Engineer: The target is peptide deformylase from the Parcubacteria group: MTIITYPNPILRQKTSDIDVSKFGKSSLRELGKDMIKTMYKARGVGLAAPQIGENIRLAVIAKETSDRYPGEDLNLKQNIILINPYIIAHSVETDTLEEGCLSLPGVLVDVERSVWIKVRADDFRNRPYDFQARGFFARVVQHEVDHLDGVLIIDKKVL

The starting antibody Fv, numbered sequentially along VH and VL, is: VH: EVQLQQSGPELVKPGASVKISCKASGYNFTFHTVNWVKQSHGKSLEWIGDIWAIADQISYNQKFKARATLTVDKSSSTAYMELRSLTSEDSAVYYCVKGKNEGHPGTALSVWGTGTTVTVSS VL: DIVMTQSPASLAVSLGQRATISCRASKSDNYFGSNNIHWYQQKPGQPPKLLIYLASKLDSGVPVRFSGSGSGTDFTLNIHPVEEEDVATYYCQHTEDFISTFGSGTKLEIK

Here is the predicted structure of the unmutated complex.
Amino acid sequence: MTIITYPNPILRQKTSDIDVSKFGKSSLRELGKDMIKTMYKARGVGLAAPQIGENIRLAVIAKETSDRYPGEDLNLKQNIILINPYIIAHSVETDTLEEGCLSLPGVLVDVERSVWIKVRADDFRNRPYDFQARGFFARVVQHEVDHLDGVLIIDKKVL
Amino acid sequence: EVQLQQSGPELVKPGASVKISCKASGYNFTFHTVNWVKQSHGKSLEWIGDIWAIADQISYNQKFKARATLTVDKSSSTAYMELRSLTSEDSAVYYCVKGKNEGHPGTALSVWGTGTTVTVSS
Amino acid sequence: DIVMTQSPASLAVSLGQRATISCRASKSDNYFGSNNIHWYQQKPGQPPKLLIYLASKLDSGVPVRFSGSGSGTDFTLNIHPVEEEDVATYYCQHTEDFISTFGSGTKLEIK
Repeated sequence: MTIITYPNPILRQKTSDIDVSKFGKSSLRELGKDMIKTMYKARGVGLAAPQIGENIRLAVIAKETSDRYPGEDLNLKQNIILINPYIIAHSVETDTLEEGCLSLPGVLVDVERSVWIKVRADDFRNRPYDFQARGFFARVVQHEVDHLDGVLIIDKKVL
Repeated sequence: EVQLQQSGPELVKPGASVKISCKASGYNFTFHTVNWVKQSHGKSLEWIGDIWAIADQISYNQKFKARATLTVDKSSSTAYMELRSLTSEDSAVYYCVKGKNEGHPGTALSVWGTGTTVTVSS
Repeated sequence: DIVMTQSPASLAVSLGQRATISCRASKSDNYFGSNNIHWYQQKPGQPPKLLIYLASKLDSGVPVRFSGSGSGTDFTLNIHPVEEEDVATYYCQHTEDFISTFGSGTKLEIK
């Protein structure tokens, strides 16, 4: 799939929630797999549906985000397809790291983010579930949820 | 400490192949590209290609695409470049280089390997 | 394919003065004026070393007397004040669509 770049207006729209039963479970799973393939081919570790031209609340995260740095031991076994993700809690503690974006070629900015978050999402049966994320994995989830809300890293750069 | 240790010098005949190794340490090998750069004596740098180990994503300079093969061994954090059909014009120093950011388009070349001298004898 | 034109080919500068090295890309496709320009220093007998990335960002441990500027197609590396240890060849690099291209280099000498 082709990755959409700034200033395309779809990157600024807030996404619509997915009704999995209406979208189709198999169709949504296939789209998630195609997004993962597109993400890796573009050399990214996260991708949100607006970045491939879809105004839906869907994102994908590479499993490798769980062990990027020494001392991180989440050890995710599979890539993650996030359906209707919402950050429902976050730490007061933050850290600041340099971030890029597949939709902003040639841009790297320092971005402050919470060191851990709690996320609510839906499974492929339209059932809500919660999970916690910390470290680099949490940073990537926050980045992709921002995309789903029309927020880009250029809005959040630390001066 | 980030280090890229390359294999030793090679003396090869015209028409032969060479395979250079690059052992990485001190960082998460799979998150960054490994780039390969040629420097002929007294000449500028030529980028050969790069590989991103997470997805075996490879890009080649068109000049080298027919003759170069980039591979990685994730378990040993080692990158390889094979260059085939060598001529005297391939006599150069070859560097492996860590990309600064995770496969990001436009990434800078942050840490350079020790270099491998290849001499193609006439 | 991007052609990188680097000038001058050589430059002789007195200690304490300013050295200015230019790099031009044949085109720029990025909305933000092509931040994909990087600068390297190579001292004799050593591998190149990253100085500046994304046109103007100073790499860790690089002295502040090095600075980068420019946008679009025209970029410069400035060294002020020039010190004896700055005798080297300097290269610019551009990357587009995962393809990298180097400039031809600028040899800096002390006069």

Analyst: All structures and binding effects here are predictions, with no binder made or tested.

Engineer: What about VL asparagine 36 to valine, tyrosine 53 to arginine and phenylalanine 98 to tyrosine? Respectively, the originals graze target Gly106, contact Glu98 and Leu108, and rest against Ala42 and Arg43.

Analyst: Predicted binding is essentially unchanged, so the start remains the running best. VL Arg53 trades a hydrogen bond and packing for a salt bridge to target Glu98, while VL Tyr98 hydrogen-bonds to target Ala42's backbone. Gains and losses may cancel.

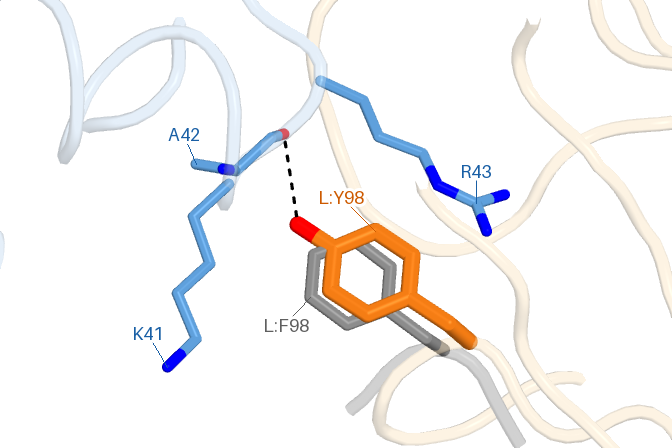
VL phenylalanine 98 to tyrosine, old side chain gray and new orange, with target Ala42 and Arg43 in blue. Throughout, dashed lines are the polar contacts of just the one model drawn; some don't hold up in repeat predictions, and the text doesn't count them.

Engineer: Suppose VL phenylalanine 98 to tyrosine accompanies VL asparagine 30 to aspartate and tyrosine 53 to phenylalanine? The asparagine skims target Pro105; VL Tyr53 hydrogen-bonds to target Glu98.

Analyst: That is expected to reduce affinity greatly. VL Asp30 makes no lasting contact, and VL Phe53 loses the hydrogen bond and packing. The missing hydroxyl is one plausible cause.

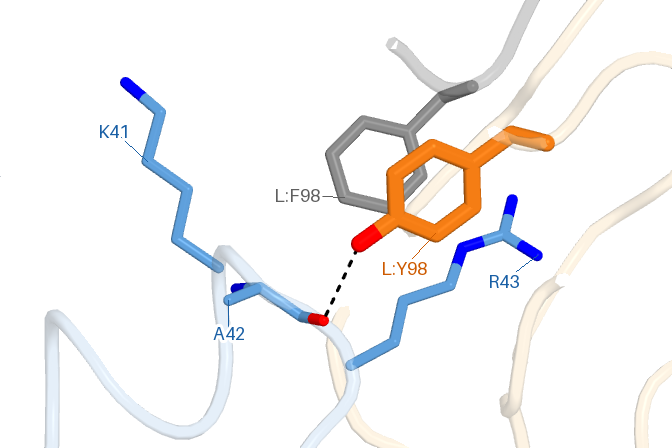
VL phenylalanine 98 to tyrosine beside target Lys41, Ala42 and Arg43.

Engineer: And VH isoleucine 54 to alanine, glutamine 57 to asparagine and glutamate 102 to proline? The isoleucine touches target Tyr40 and Glu64, the glutamine Lys41 and Arg43, and the glutamate Arg68.

Analyst: Predicted binding is reduced. VH Asn57 adds hydrogen bonds to target Arg43, but VH Ala54 loses target Tyr40, and salt bridges to target Arg68 and Glu98 disappear, perhaps outweighing the gain.

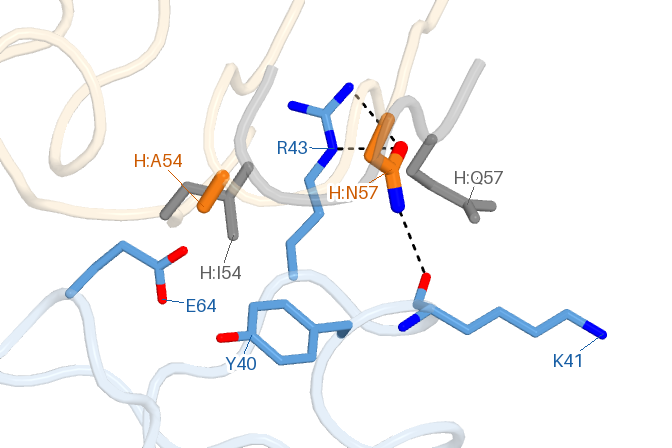
VH glutamine 57 to asparagine and isoleucine 54 to alanine near target Tyr40 and Arg43.

Engineer: How about VH glutamine 57 to tyrosine and histidine 104 to leucine, with VL phenylalanine 32 to methionine? The glutamine hydrogen-bonds to target Lys41, the histidine meets Gly100, and the phenylalanine covers Tyr6, Leu104 and Val107.

Analyst: This design is expected to be a much weaker binder. VH Leu104 reaches target Leu102, but losing the target Lys41 bond and Val107 packing may cost more.

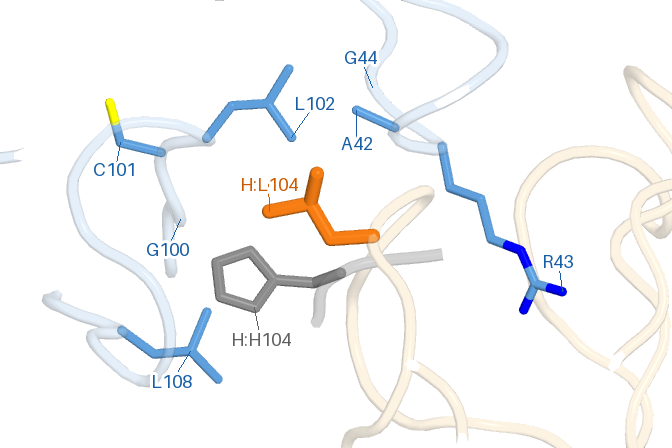
VH histidine 104 to leucine near target Gly100 and Leu102.

Engineer: What of VH asparagine 28 to serine, threonine 30 to valine and phenylalanine 31 to leucine? The asparagine hydrogen-bonds to target Asp67 and Arg68, the threonine lacks stable contacts, and the phenylalanine touches Val45, Glu64, Thr65, Arg68 and Phe136.

Analyst: Predicted binding is improved, making this the running best. VH Ser28 disengages, VH Val30 meets target Glu64, and VH Leu31 retains target Glu64 and Phe136. VH Asn101 gains a hydrogen bond to target Glu98, so the loops may settle better.

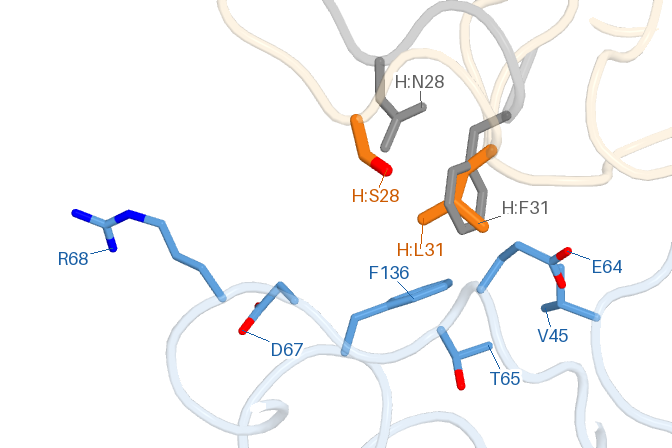
VH phenylalanine 31 to leucine and asparagine 28 to serine near target Glu64, Arg68 and Phe136.

Engineer: Consider VH isoleucine 54 to alanine and threonine 107 to serine, with VL phenylalanine 32 to lysine. The isoleucine contacts target Tyr40 and Glu64, the threonine nothing consistently, and the phenylalanine Tyr6 and Leu104.

Analyst: These replacements are expected to enhance affinity and are carried forward. VH Ala54 keeps target Glu64, the other two make no lasting contact, and VH Val30 gains target Asp67. The contacts do not readily explain the improvement.

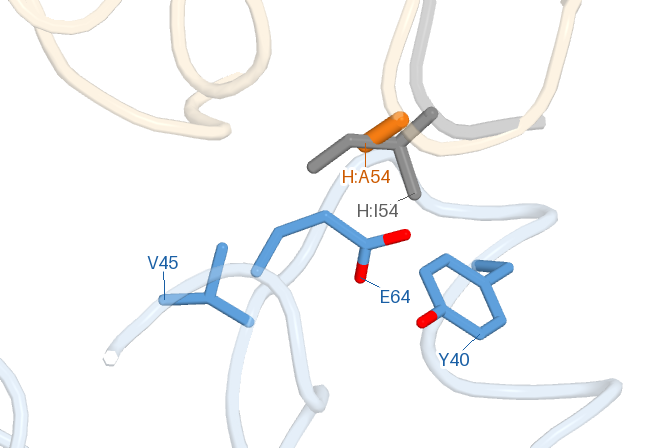
VH isoleucine 54 to alanine near target Tyr40 and Glu64.

Engineer: And VH glycine 26 to phenylalanine, alanine 54 to lysine and alanine 55 to isoleucine? The glycine brushes target Tyr69; the alanines meet Glu64 and Tyr40.

Analyst: Predicted binding is sharply reduced. No reliable binding arrangement emerges, so crowding by the larger side chains is only a guess.

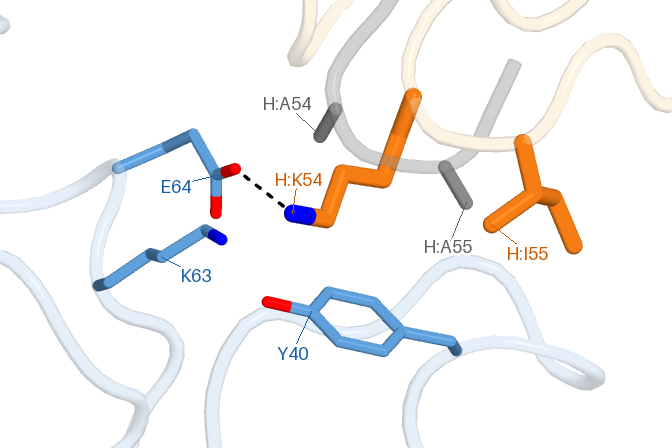
VH alanine 54 to lysine and alanine 55 to isoleucine near target Tyr40 and Glu64.

Engineer: What about VH phenylalanine 29 to valine and glycine 103 to leucine, with VL phenylalanine 98 to leucine? The first grazes target Asp67, the second grazes Arg43 and Gly44, and the third lies against Ala42 and Arg43.

Analyst: A weaker binder is expected. VH Leu103 reaches target Glu99, Phe136 and Val140, but packing against target Ala42 and Asp67 goes, as does a hydrogen bond to Glu98. The added bulk may displace neighbors.

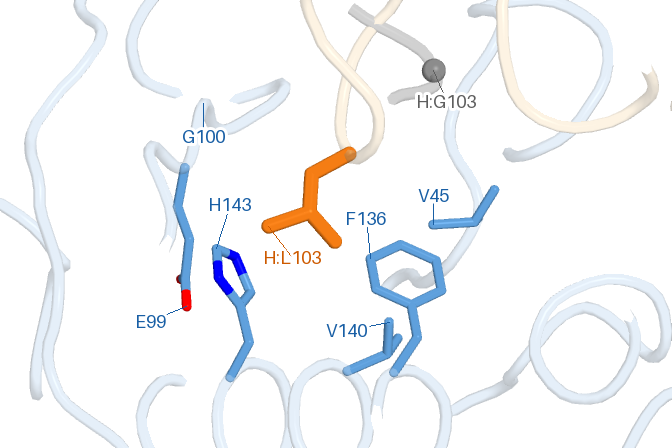
VH glycine 103 to leucine near target Phe136 and Val140, with the old binder overlaid on the new pose.

Engineer: Take VH tyrosine 27 to glutamine and phenylalanine 29 to isoleucine, with VL serine 34 to asparagine. The aromatics lightly touch target Tyr69 and Asp67, the serine Pro105 and Gly106.

Analyst: Predicted binding is reduced. VL Asn34 settles against target Gly106, but packing against target Asp67 and Leu102 disappears elsewhere. The aromatics may support their loop's shape.

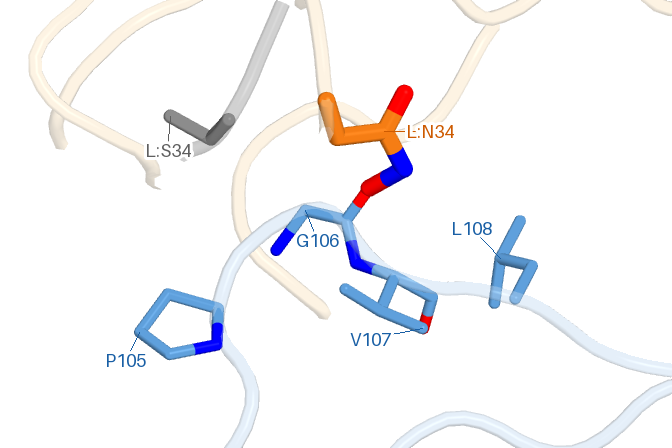
VL serine 34 to asparagine near target Pro105 and Gly106.

Engineer: How do VH asparagine 101 to isoleucine, glutamate 102 to proline and histidine 104 to asparagine fare? The originals contact target Glu98 and Leu108, Phe136, and Gly100 and Leu108, respectively.

Analyst: Predicted binding is about the same, so the running best stands. VH Ile101 loses the hydrogen bond to target Glu98 and VH Asn104 makes only faint contact, but a salt bridge from VL Lys57 to target Glu98 may compensate.

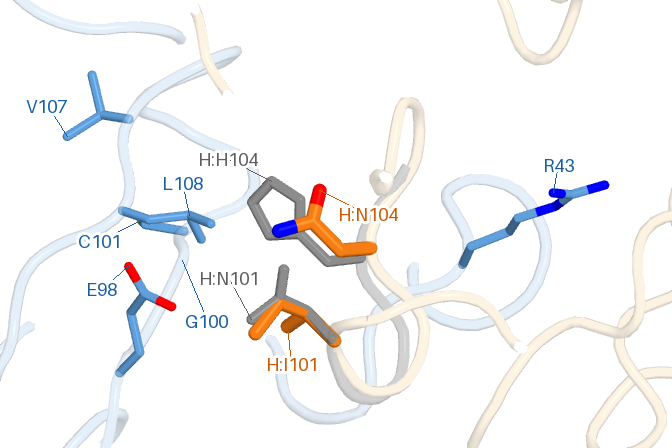
VH histidine 104 to asparagine and asparagine 101 to isoleucine near target Glu98 and Leu108.

Engineer: And VH glycine 103 to asparagine, with VL leucine 54 to lysine and lysine 57 to alanine? The glycine skims target Arg43 and Gly44, the leucine meets Gly106 and Leu108, and the lysine hydrogen-bonds to Leu108's backbone.

Analyst: They are expected to reduce affinity substantially. VL Lys54 bonds to target Glu98 and Leu108, but VL Ala57 disengages, and VL Tyr53 loses its hydrogen bond and some packing. The relocated lysine may compete with that tyrosine.

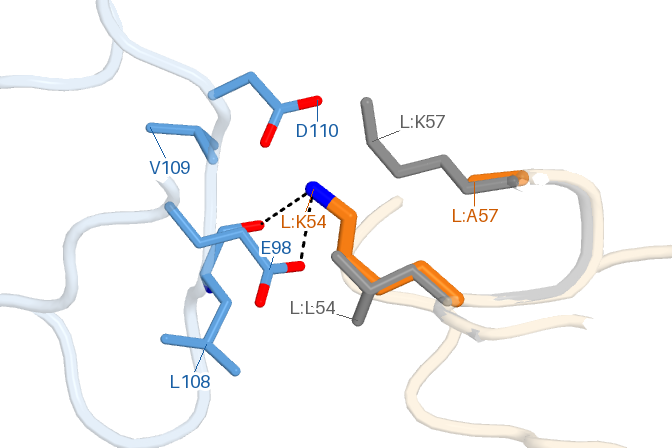
VL leucine 54 to lysine and lysine 57 to alanine near target Glu98 and Leu108, with the old binder overlaid on the new pose.

Engineer: What of VH glycine 26 to alanine, with VL serine 34 to tryptophan and lysine 57 to tyrosine? The glycine brushes target Tyr69, the serine Pro105 and Gly106; the lysine holds Leu108.

Analyst: Predicted binding is greatly reduced. VL Trp34 presses against target Pro105 and Gly106, VL Tyr57 loses the backbone hydrogen bond, and the binder shifts. Bulk or the lost bond could be responsible.

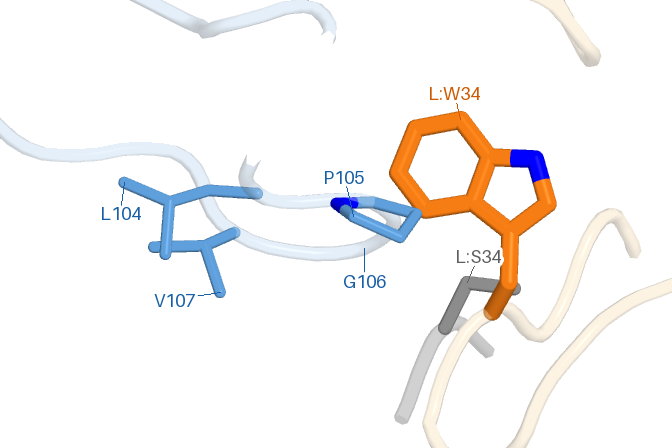
VL serine 34 to tryptophan near target Pro105 and Gly106.

Engineer: Consider VH glutamate 102 to alanine, with VL lysine 32 to phenylalanine and serine 34 to asparagine. The glutamate meets target Phe136, the lysine lacks stable contacts, and the serine grazes Pro105 and Gly106.

Analyst: This design is expected to be a weaker binder. VH Ala102 keeps target Phe136, and VL Phe32 covers target Tyr6, Leu104, Val107 and Ile154, so the contacts leave the decline unexplained.

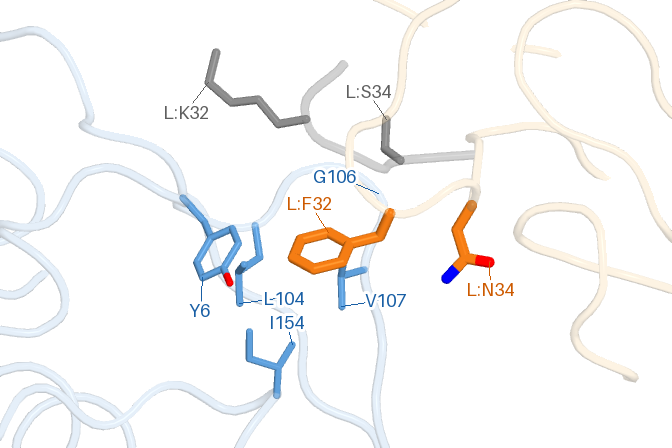
VL lysine 32 to phenylalanine and serine 34 to asparagine near target Tyr6 and Gly106, with the old binder overlaid on the new pose.

Engineer: How about VH aspartate 50 to tyrosine, with VL serine 34 to leucine and phenylalanine 98 to tyrosine? The aspartate salt-bridges target Arg43, the serine skims Pro105 and Gly106, and the phenylalanine contacts Ala42 and Arg43.

Analyst: A far weaker binder is expected, and its placement is uncertain. Removing the arginine's charge partner is a likely cause, though no design isolates it.

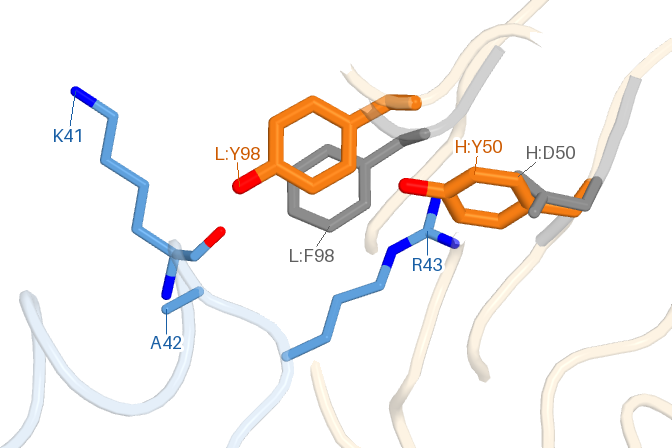
VL phenylalanine 98 to tyrosine and VH aspartate 50 to tyrosine near target Arg43, with the variant overlaid on the earlier pose.

Engineer: And VH histidine 32 to tyrosine, glutamine 57 to serine and glycine 103 to alanine? The histidine lacks stable contacts, the glutamine hydrogen-bonds to target Lys41 and Arg43, and the glycine brushes Arg43 and Gly44.

Analyst: Predicted binding is improved, and this becomes the running best. VH Ser57 releases target Lys41 but bonds to Arg43 through both backbone and side chain, while VL Tyr31 gains target Thr5. VH Tyr32 and Ala103 make no lasting contact but might steady their loops.

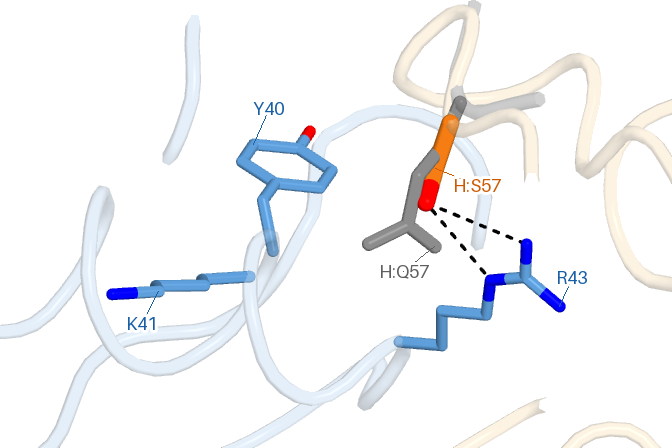
VH glutamine 57 to serine near target Lys41 and Arg43.

Engineer: What about VH asparagine 101 to valine, glutamate 102 to proline and histidine 104 to asparagine? The first contacts target Glu98 and Leu108, the second Phe136, and the third grazes Arg43.

Analyst: That is expected to reduce affinity. VH Val101 keeps target Leu108 but loses the Glu98 hydrogen bond. Unlike with isoleucine there, no compensating salt bridge appears, and some VL packing is lost, which may explain the difference.

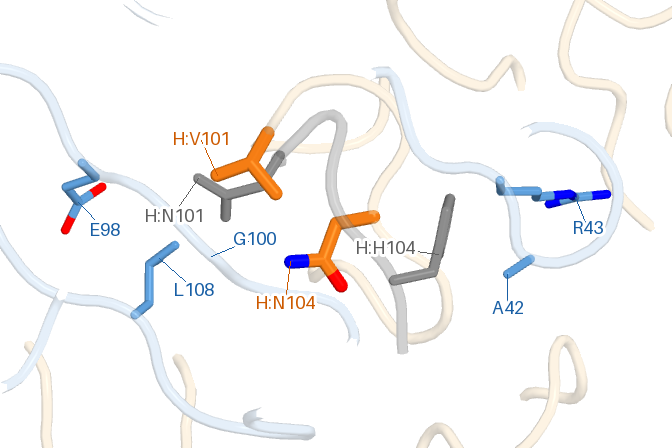
VH histidine 104 to asparagine and asparagine 101 to valine near target Glu98 and Leu108.

Engineer: Which design is best overall?

Analyst: The one carrying VH Ser28, Val30, Leu31, Tyr32, Ala54, Ser57, Ala103 and Ser107 with VL Lys32 is expected to be a much stronger binder than the start: VH: EVQLQQSGPELVKPGASVKISCKASGYSFVLYTVNWVKQSHGKSLEWIGDIWAAADSISYNQKFKARATLTVDKSSSTAYMELRSLTSEDSAVYYCVKGKNEAHPGSALSVWGTGTTVTVSS VL: DIVMTQSPASLAVSLGQRATISCRASKSDNYKGSNNIHWYQQKPGQPPKLLIYLASKLDSGVPVRFSGSGSGTDFTLNIHPVEEEDVATYYCQHTEDFISTFGSGTKLEIK

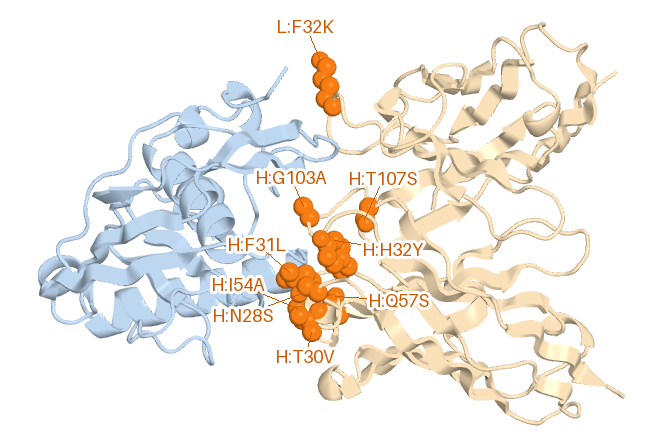
The final complex, target pale blue and binder pale orange, with replaced side chains as orange spheres.

Engineer: What does this target want?

Analyst: The predictions favor surrounding target Arg43 with acidic VH Asp50, small polar VH Ser57 and Ser59, and aromatic VH Trp52 and VL Phe98. Target Glu98 and Leu108 suit hydrogen-bond donors at VH Asn101, VL Tyr53 and VL Lys57, beside nonpolar VL Leu54. Compact nonpolar VH Val30, Leu31, Ala54 and Ala55 cover target Tyr40, Glu64 and Phe136.

They disfavor bulk at VH 54 and 55 or VL 34, and removing VH Asp50, VH Phe29 or VL Lys57. Extra packing alone does not ensure better predicted binding, and since replacements come in groups, each preference remains an inference.